# Shaping a nanobody against an archaeal redox protein

A phenylalanine on one of the target's helices lies at the heart of this site, with aromatic side chains and a methionine from the starting nanobody gathered around it. The target is a putative redox protein from Archaeoglobaceae, annotated as a regulator of disulfide bond formation.

Target sequence: MKVRKSVDCIGMFCPTPLFEARKAVEEVEVGEIVEVLADDPSAKKDIPEWAERAGHEVVDVKEDDGVFIIKIRRGV

Starting nanobody (VHH): QLQLVESGGGLVQAGGSLRLSCTASGSVYSMGWFRQGPGKEREFVAYIDAEKDRIYYADSVKGRFTISRDNAKNTLYLQMNSLKSEDTAVYYCAADKTPRSPEMVWGKGTRVTVSS

This is the structural model for those sequences.
Amino acid sequence: MKVRKSVDCIGMFCPTPLFEARKAVEEVEVGEIVEVLADDPSAKKDIPEWAERAGHEVVDVKEDDGVFIIKIRRGV
Amino acid sequence: QLQLVESGGGLVQAGGSLRLSCTASGSVYSMGWFRQGPGKEREFVAYIDAEKDRIYYADSVKGRFTISRDNAKNTLYLQMNSLKSEDTAVYYCAADKTPRSPEMVWGKGTRVTVSS
């Protein structure tokens, strides 16, 4: 699973990681994957919820030592 | 098709105030203000989240900026008080057309310059 763009949102608070994720998804082509790193607990819920609502696919969500690693495939 | 038009930018002394307006040409869902300073990336400023029924502010503007919305006029406002030189930027209005919009619609921006 090849990541086209990775966005470091560690240290950012709600809602900034969401807007960074949205910007990154706009910058890739449909079918390409964006990875988002965040440590704000709200991002774990907000980013996947937004992605699904917006017609994208959440392909992976992992947590490693308090950092959420969220992969989103641009769907539209 | 949906167009957002910002106005109210200009030159102002530090400590001063400006009120930005953004008029939408059609219905919008969530709306917000973003800004881009010289040589910097676009950053979040303030946002009305219609999905969560909440208002958010960037830490750098809390207590100084107030976002509001007049649905009858289809207009978003940003009241900017106690302006600082670091607030110098092009300010953009952005909106989701529907709850399911994949991309935000962006205005052309209005320039704010804060002189010391």

None of these binders has been made or tested; all structures and binding effects are predictions. Numbering runs sequentially along each chain and follows no antibody scheme. Each round makes one swap in the binder and compares it with the working design, the best so far.

## R100Y

Q: The binder's R100 rests against the target's R53. Is the R100Y variant a stronger binder?

A: Yes, it is predicted to be stronger, and it becomes the working design. Tyrosine lies against target E49, W50 and R53 and hydrogen-bonds to E49. The backbone of binder S101 gains hydrogen bonds to target R22 and W50, while binder P99 loses its backbone bond to R53. Broader packing and relief from neighboring positive charges may both help.

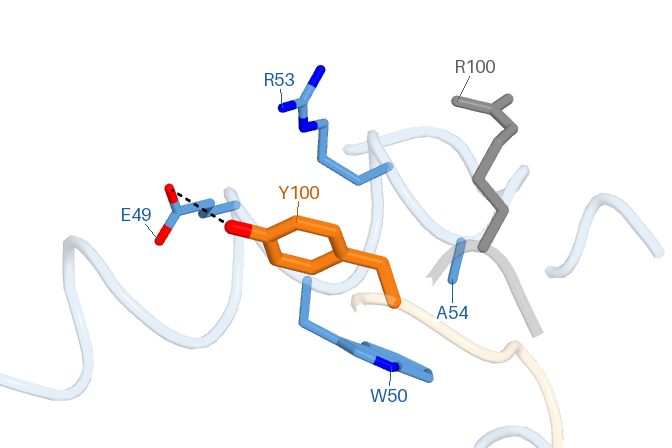
R100Y, with the old side chain in gray, the new one in orange, and target E49, W50, R53 and A54 in blue. Here and below, any dashes link polar atoms that lie close in one sampled model; a bond that most other predictions lack is treated as absent in the text.

## Y56L

Q: The binder's Y56 covers C14 and P15 in a target loop. Is Y56L deleterious to binding?

A: Yes, severely so in the prediction, and Y56 stays. No reliable bound arrangement emerges, so any reason is tentative, but leucine may be too small to replace the ring.

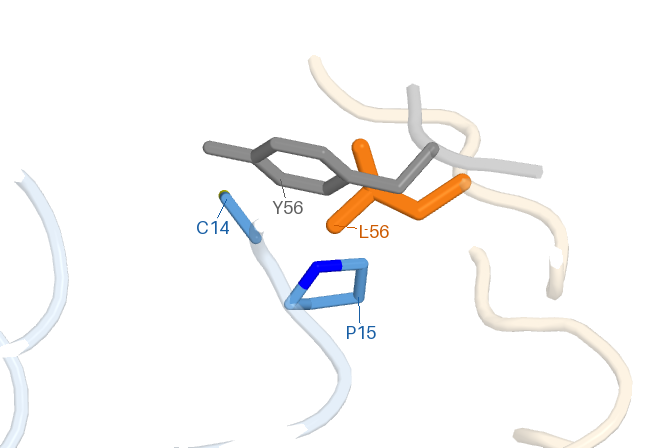
Y56L beside target C14 and P15.

## Y47W

Q: The binder's Y47 meets F19, the target's central phenylalanine. Where does Y47W belong: stronger binder, weaker binder, or no change?

A: Stronger binder, as modelled, and the swap is kept. Tryptophan has the same partner, and its larger ring system probably buries more of F19.

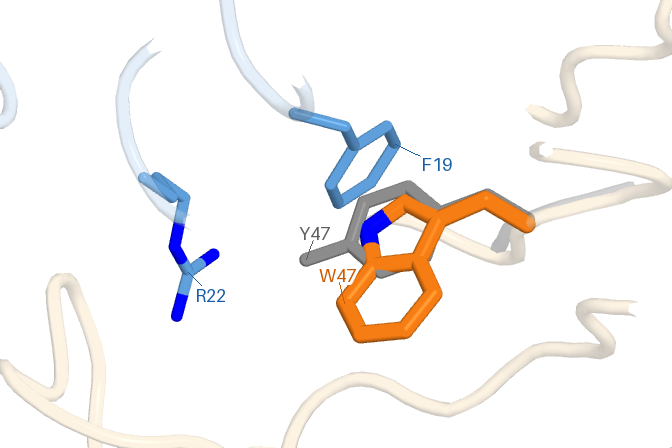
Y47W with target F19 and R22.

## Y100M

Q: The binder's Y100 lies against target E49, W50 and R53. Does Y100M make a stronger binder?

A: No, predicted binding is far weaker, and Y100 stays. Methionine only grazes target R53 and A54, and binder S101 loses both backbone hydrogen bonds. A flexible, nonpolar chain seems a poor substitute for the ring here.

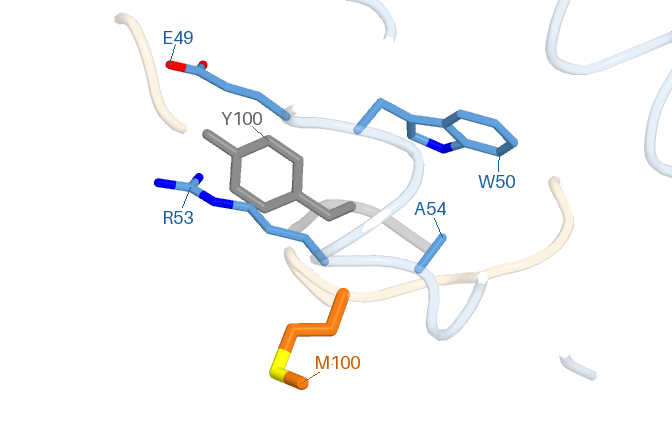
Y100M near target E49, W50, R53 and A54.

## Y56L alongside W47

Q: With W47 in the binder, its Y56 still covers target C14 and P15. Is Y56L harmful in this setting?

A: Yes, computed binding falls sharply, and the swap is dropped. Leucine reaches P15 but not C14. The binder gains hydrogen bonds to target E20 and E26, but its K52 loses a salt bridge to target D46, and its Y100 and M104 lose contact with target E49 and F19, respectively. This suggests that Y56 helps set the whole binder's position.

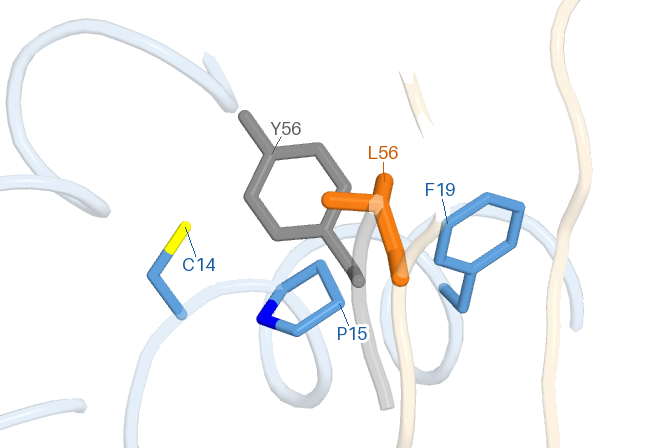
Y56L with target C14, P15 and F19.

## Y100L

Q: Leucine replaces the binder's Y100, which contacts target E49, W50 and R53. Is Y100L stronger, weaker, or unchanged?

A: Much weaker, by prediction, so tyrosine remains. The variant finds no dependable placement on the target. Perhaps branched, nonpolar leucine fits this partly charged patch badly.

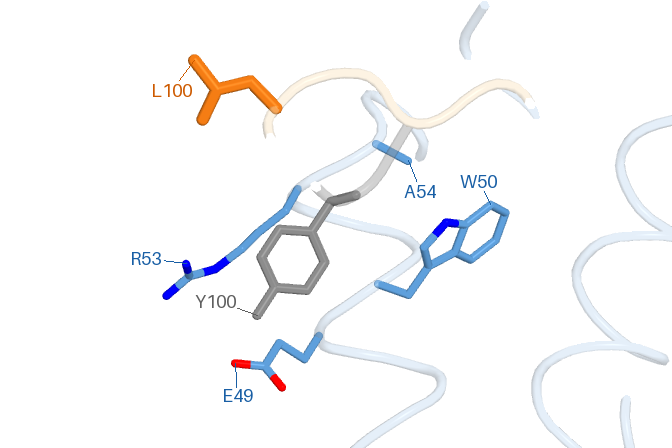
Y100L laid onto the earlier design's pose, near target E49, W50, R53 and A54.

## E103P

Q: The binder's E103 touches target E26 and forms a salt bridge with target R74. Is the E103P variant a stronger binder?

A: No, it is expected to be far weaker and is set aside. Proline merely brushes E26 and cannot form the bridge. Binder S101 loses its backbone bonds, binder P102 leaves target V76, and binder E51 comes near the like-charged target E49. A second consecutive proline probably distorts the loop.

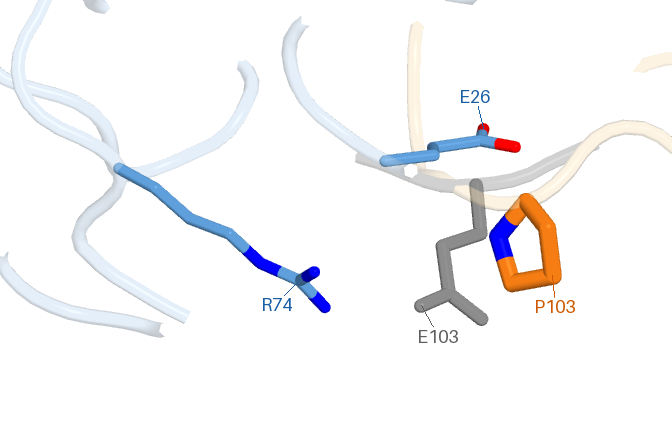
E103P beside target E26 and R74.

## S101R

Q: The binder's S101 hydrogen-bonds through its backbone to target R22 and W50. Is S101R deleterious?

A: Yes, the predicted loss is large, and serine stays. Arginine makes only glancing contact with target R22, W50 and A54, while binder Y100 loses its packing against E49 and W50. The longer side chain may keep the loop from settling close.

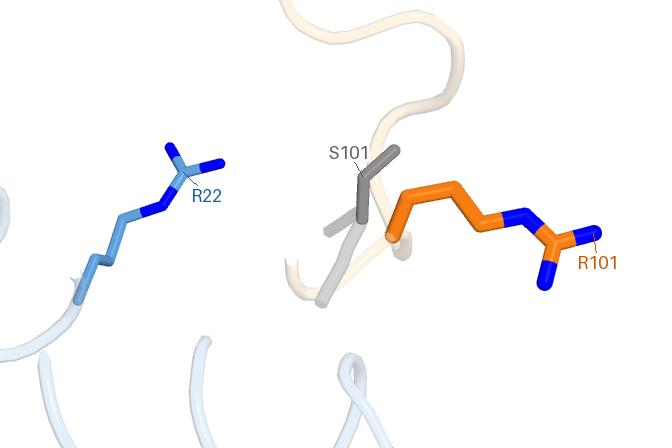
S101R next to target R22.

## S101Y

Q: This round puts tyrosine at binder S101, whose backbone bonds to target R22 and W50. Which bin fits S101Y: stronger, weaker, or no change?

A: Weaker by a wide margin in the model, so it is discarded. Tyrosine makes no lasting target contact, and binder E103 loses its bridge to target R74. Since charged and neutral replacements both fare badly, bulk is the likely problem.

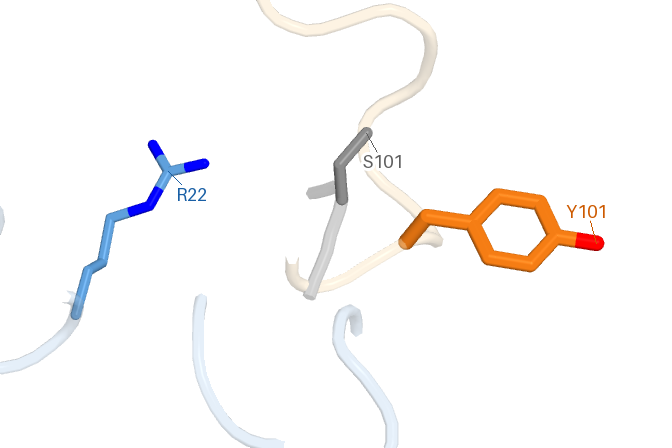
S101Y next to target R22.

## D96Q

Q: The binder's D96 forms a salt bridge with target R22. Does D96Q bind more strongly?

A: No, it is predicted to bind far more weakly, and D96 is retained. The model settles on no trustworthy complex. Glutamine is longer and uncharged, so losing the charge pair is a plausible cause.

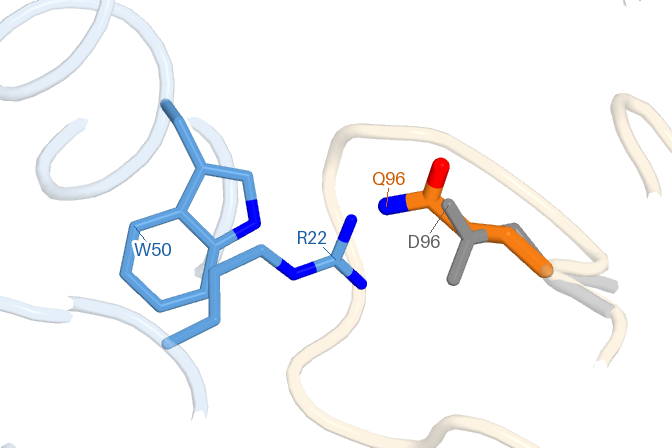
D96Q laid onto the earlier design's pose, with target R22 and W50.

## Y100F

Q: Y100F removes the hydroxyl from the binder ring that meets target E49, W50 and R53. Is it deleterious?

A: No, it is computed to be about neutral, and the working design keeps tyrosine. Phenylalanine touches the same residues, suggesting that the hydroxyl adds little.

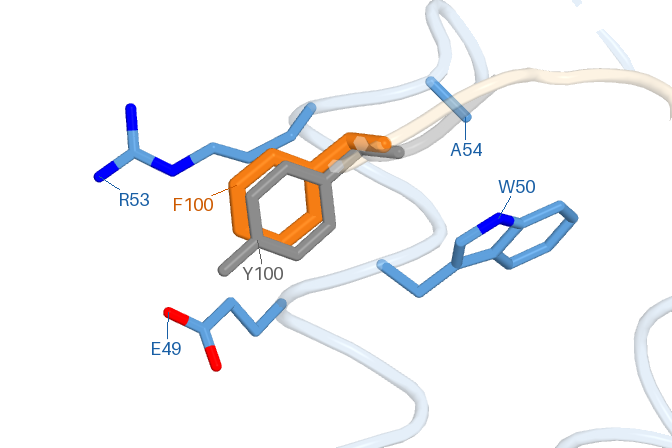
Y100F among target E49, W50, R53 and A54.

## W47S

Q: The binder's W47 sits against target F19. Does W47S count as stronger, weaker, or no change?

A: Far weaker, according to the prediction, and tryptophan stays. No convincing binding position is found. Small, polar serine presumably leaves part of F19 uncovered.

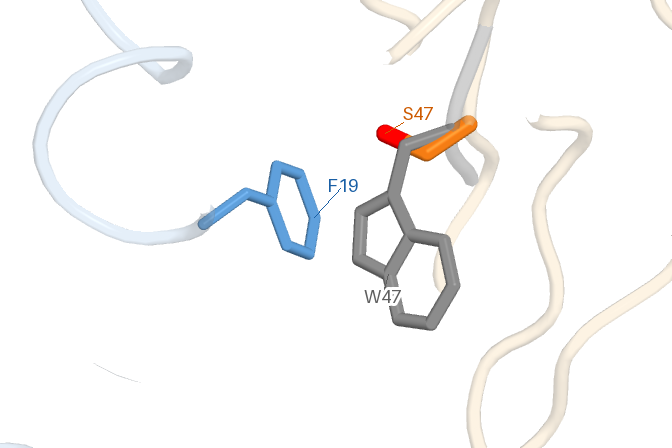
W47S laid onto the earlier design's pose, beside target F19.

## K97P

Q: The binder's K97 has no persistent contact with the target. Is the K97P variant a stronger binder?

A: Yes, modelled binding is stronger, and P97 joins the working design. Proline has no persistent contact either, so contacts do not explain the gain. It may stiffen the loop in a shape suited to binding.

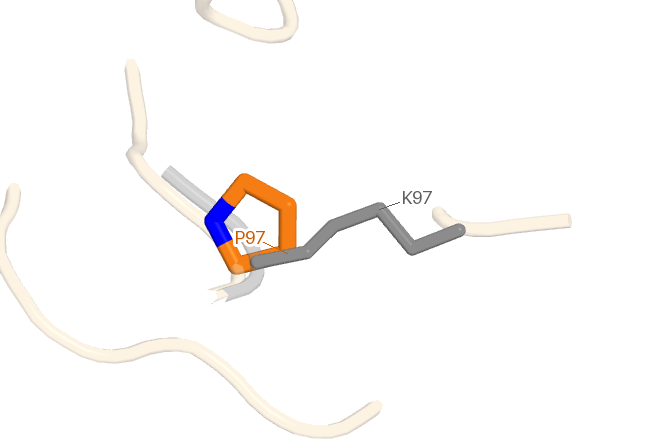
K97P, with no target residue close enough to be drawn.

## E103R

Q: The binder's E103 pairs with target R74 but also lies against the like-charged target E26. Is the charge reversal E103R deleterious?

A: No, it is predicted to be advantageous and is carried forward. Arginine rests against E26 and hydrogen-bonds to the backbone of target V76. That bond and the better charge match with E26 apparently outweigh sitting near the positive R74.

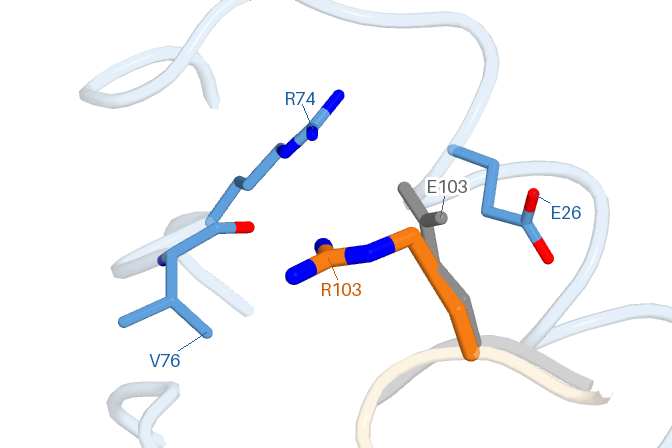
E103R with target E26, R74 and V76.

## Y100Q

Q: In the working design, Y100 contacts target E49, W50 and R53 and hydrogen-bonds to E49. How does Y100Q sort: stronger, weaker, or no change?

A: Essentially no change is predicted, and Y100 stays. Glutamine only skims target R53 and A54, and binder S101 loses its backbone bonds. However, binder E51 now touches R53, and binder P99 regains its backbone bond to it. These contacts may compensate, so a ring is not essential, at least with P97 and R103 in the binder.

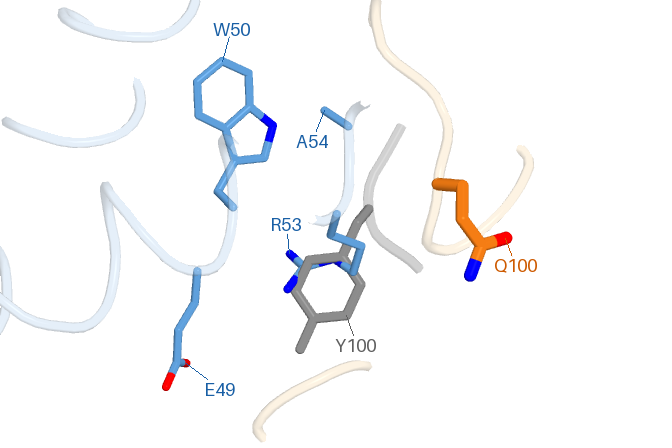
Y100Q near target E49, W50, R53 and A54.

## R103L

Q: The binder's R103 touches target E26, sits near R74 and bonds to the V76 backbone. Is R103L a stronger binder?

A: No, it is computed to be much weaker, and arginine remains. Leucine keeps only the E26 contact. Binder R42 gains contact with target K23, and binder E41 nears the like-charged target E27. Meanwhile, binder K52, Y56 and Y100 lose their respective salt bridge to D46, packing against C14 and hydrogen bond to E49. Without a polar anchor here, the binder seems to shift.

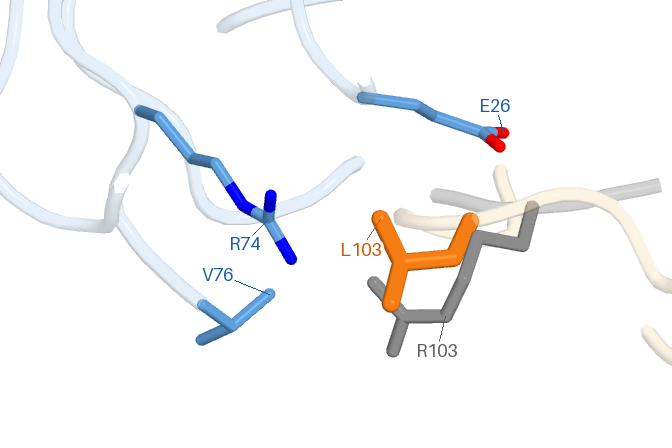
R103L with target E26, R74 and V76.

## Y100F alongside P97 and R103

Q: The binder's Y100 lies against target E49, W50 and R53, with a hydrogen bond to E49. Is Y100F harmful in this setting?

A: No, its predicted effect is about neutral, and tyrosine is kept. Phenylalanine preserves the packing without the hydrogen bond, again implying that the hydroxyl is dispensable.

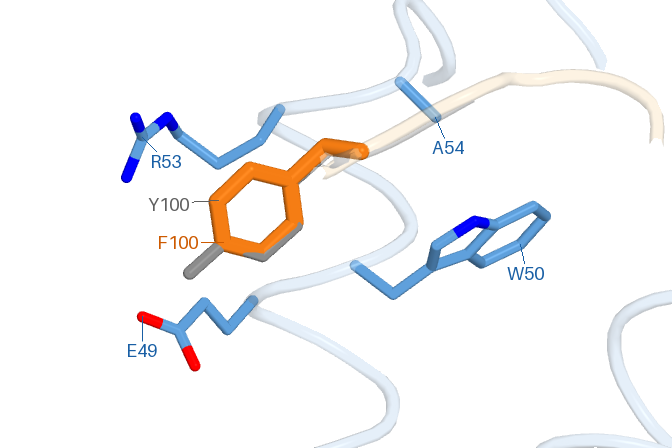
Y100F beside target E49, W50, R53 and A54.

## What this target wants from a binder

The best design in the series carries Y47W+K97P+R100Y+E103R. It is predicted to bind far better than the start, with a confidently modelled interface.

Final sequence: QLQLVESGGGLVQAGGSLRLSCTASGSVYSMGWFRQGPGKEREFVAWIDAEKDRIYYADSVKGRFTISRDNAKNTLYLQMNSLKSEDTAVYYCAADPTPYSPRMVWGKGTRVTVSS

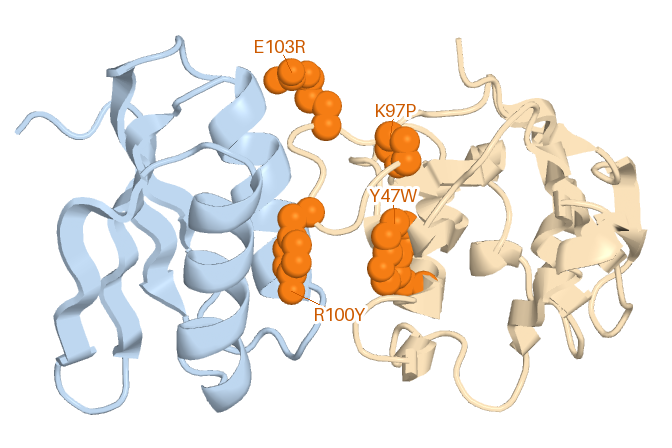
The final complex, with the target in pale blue, the binder in pale orange, and side chains that differ from the start as orange spheres.

The predictions favor a hydrophobic cradle for target F19, built from binder F34, F44, M104 and a large aromatic at 47, preferably tryptophan. They also favor keeping binder Y56 over target C14 and P15, and an acidic D96 opposite target R22. Salt bridges from binder E41 and K52 to target K23 and D46 are present too, though no swap probes them directly.

In the binder's long loop, the predictions prefer proline at 97, a small serine at 101, and a long, charged side chain at 103, with arginine ahead of glutamate. Position 100 takes tyrosine or phenylalanine about equally, and tolerates glutamine in the final background. The swaps they disfavor put serine at 47, leucine at 56, glutamine at 96, methionine or leucine at 100, bulk at 101, or proline or leucine at 103.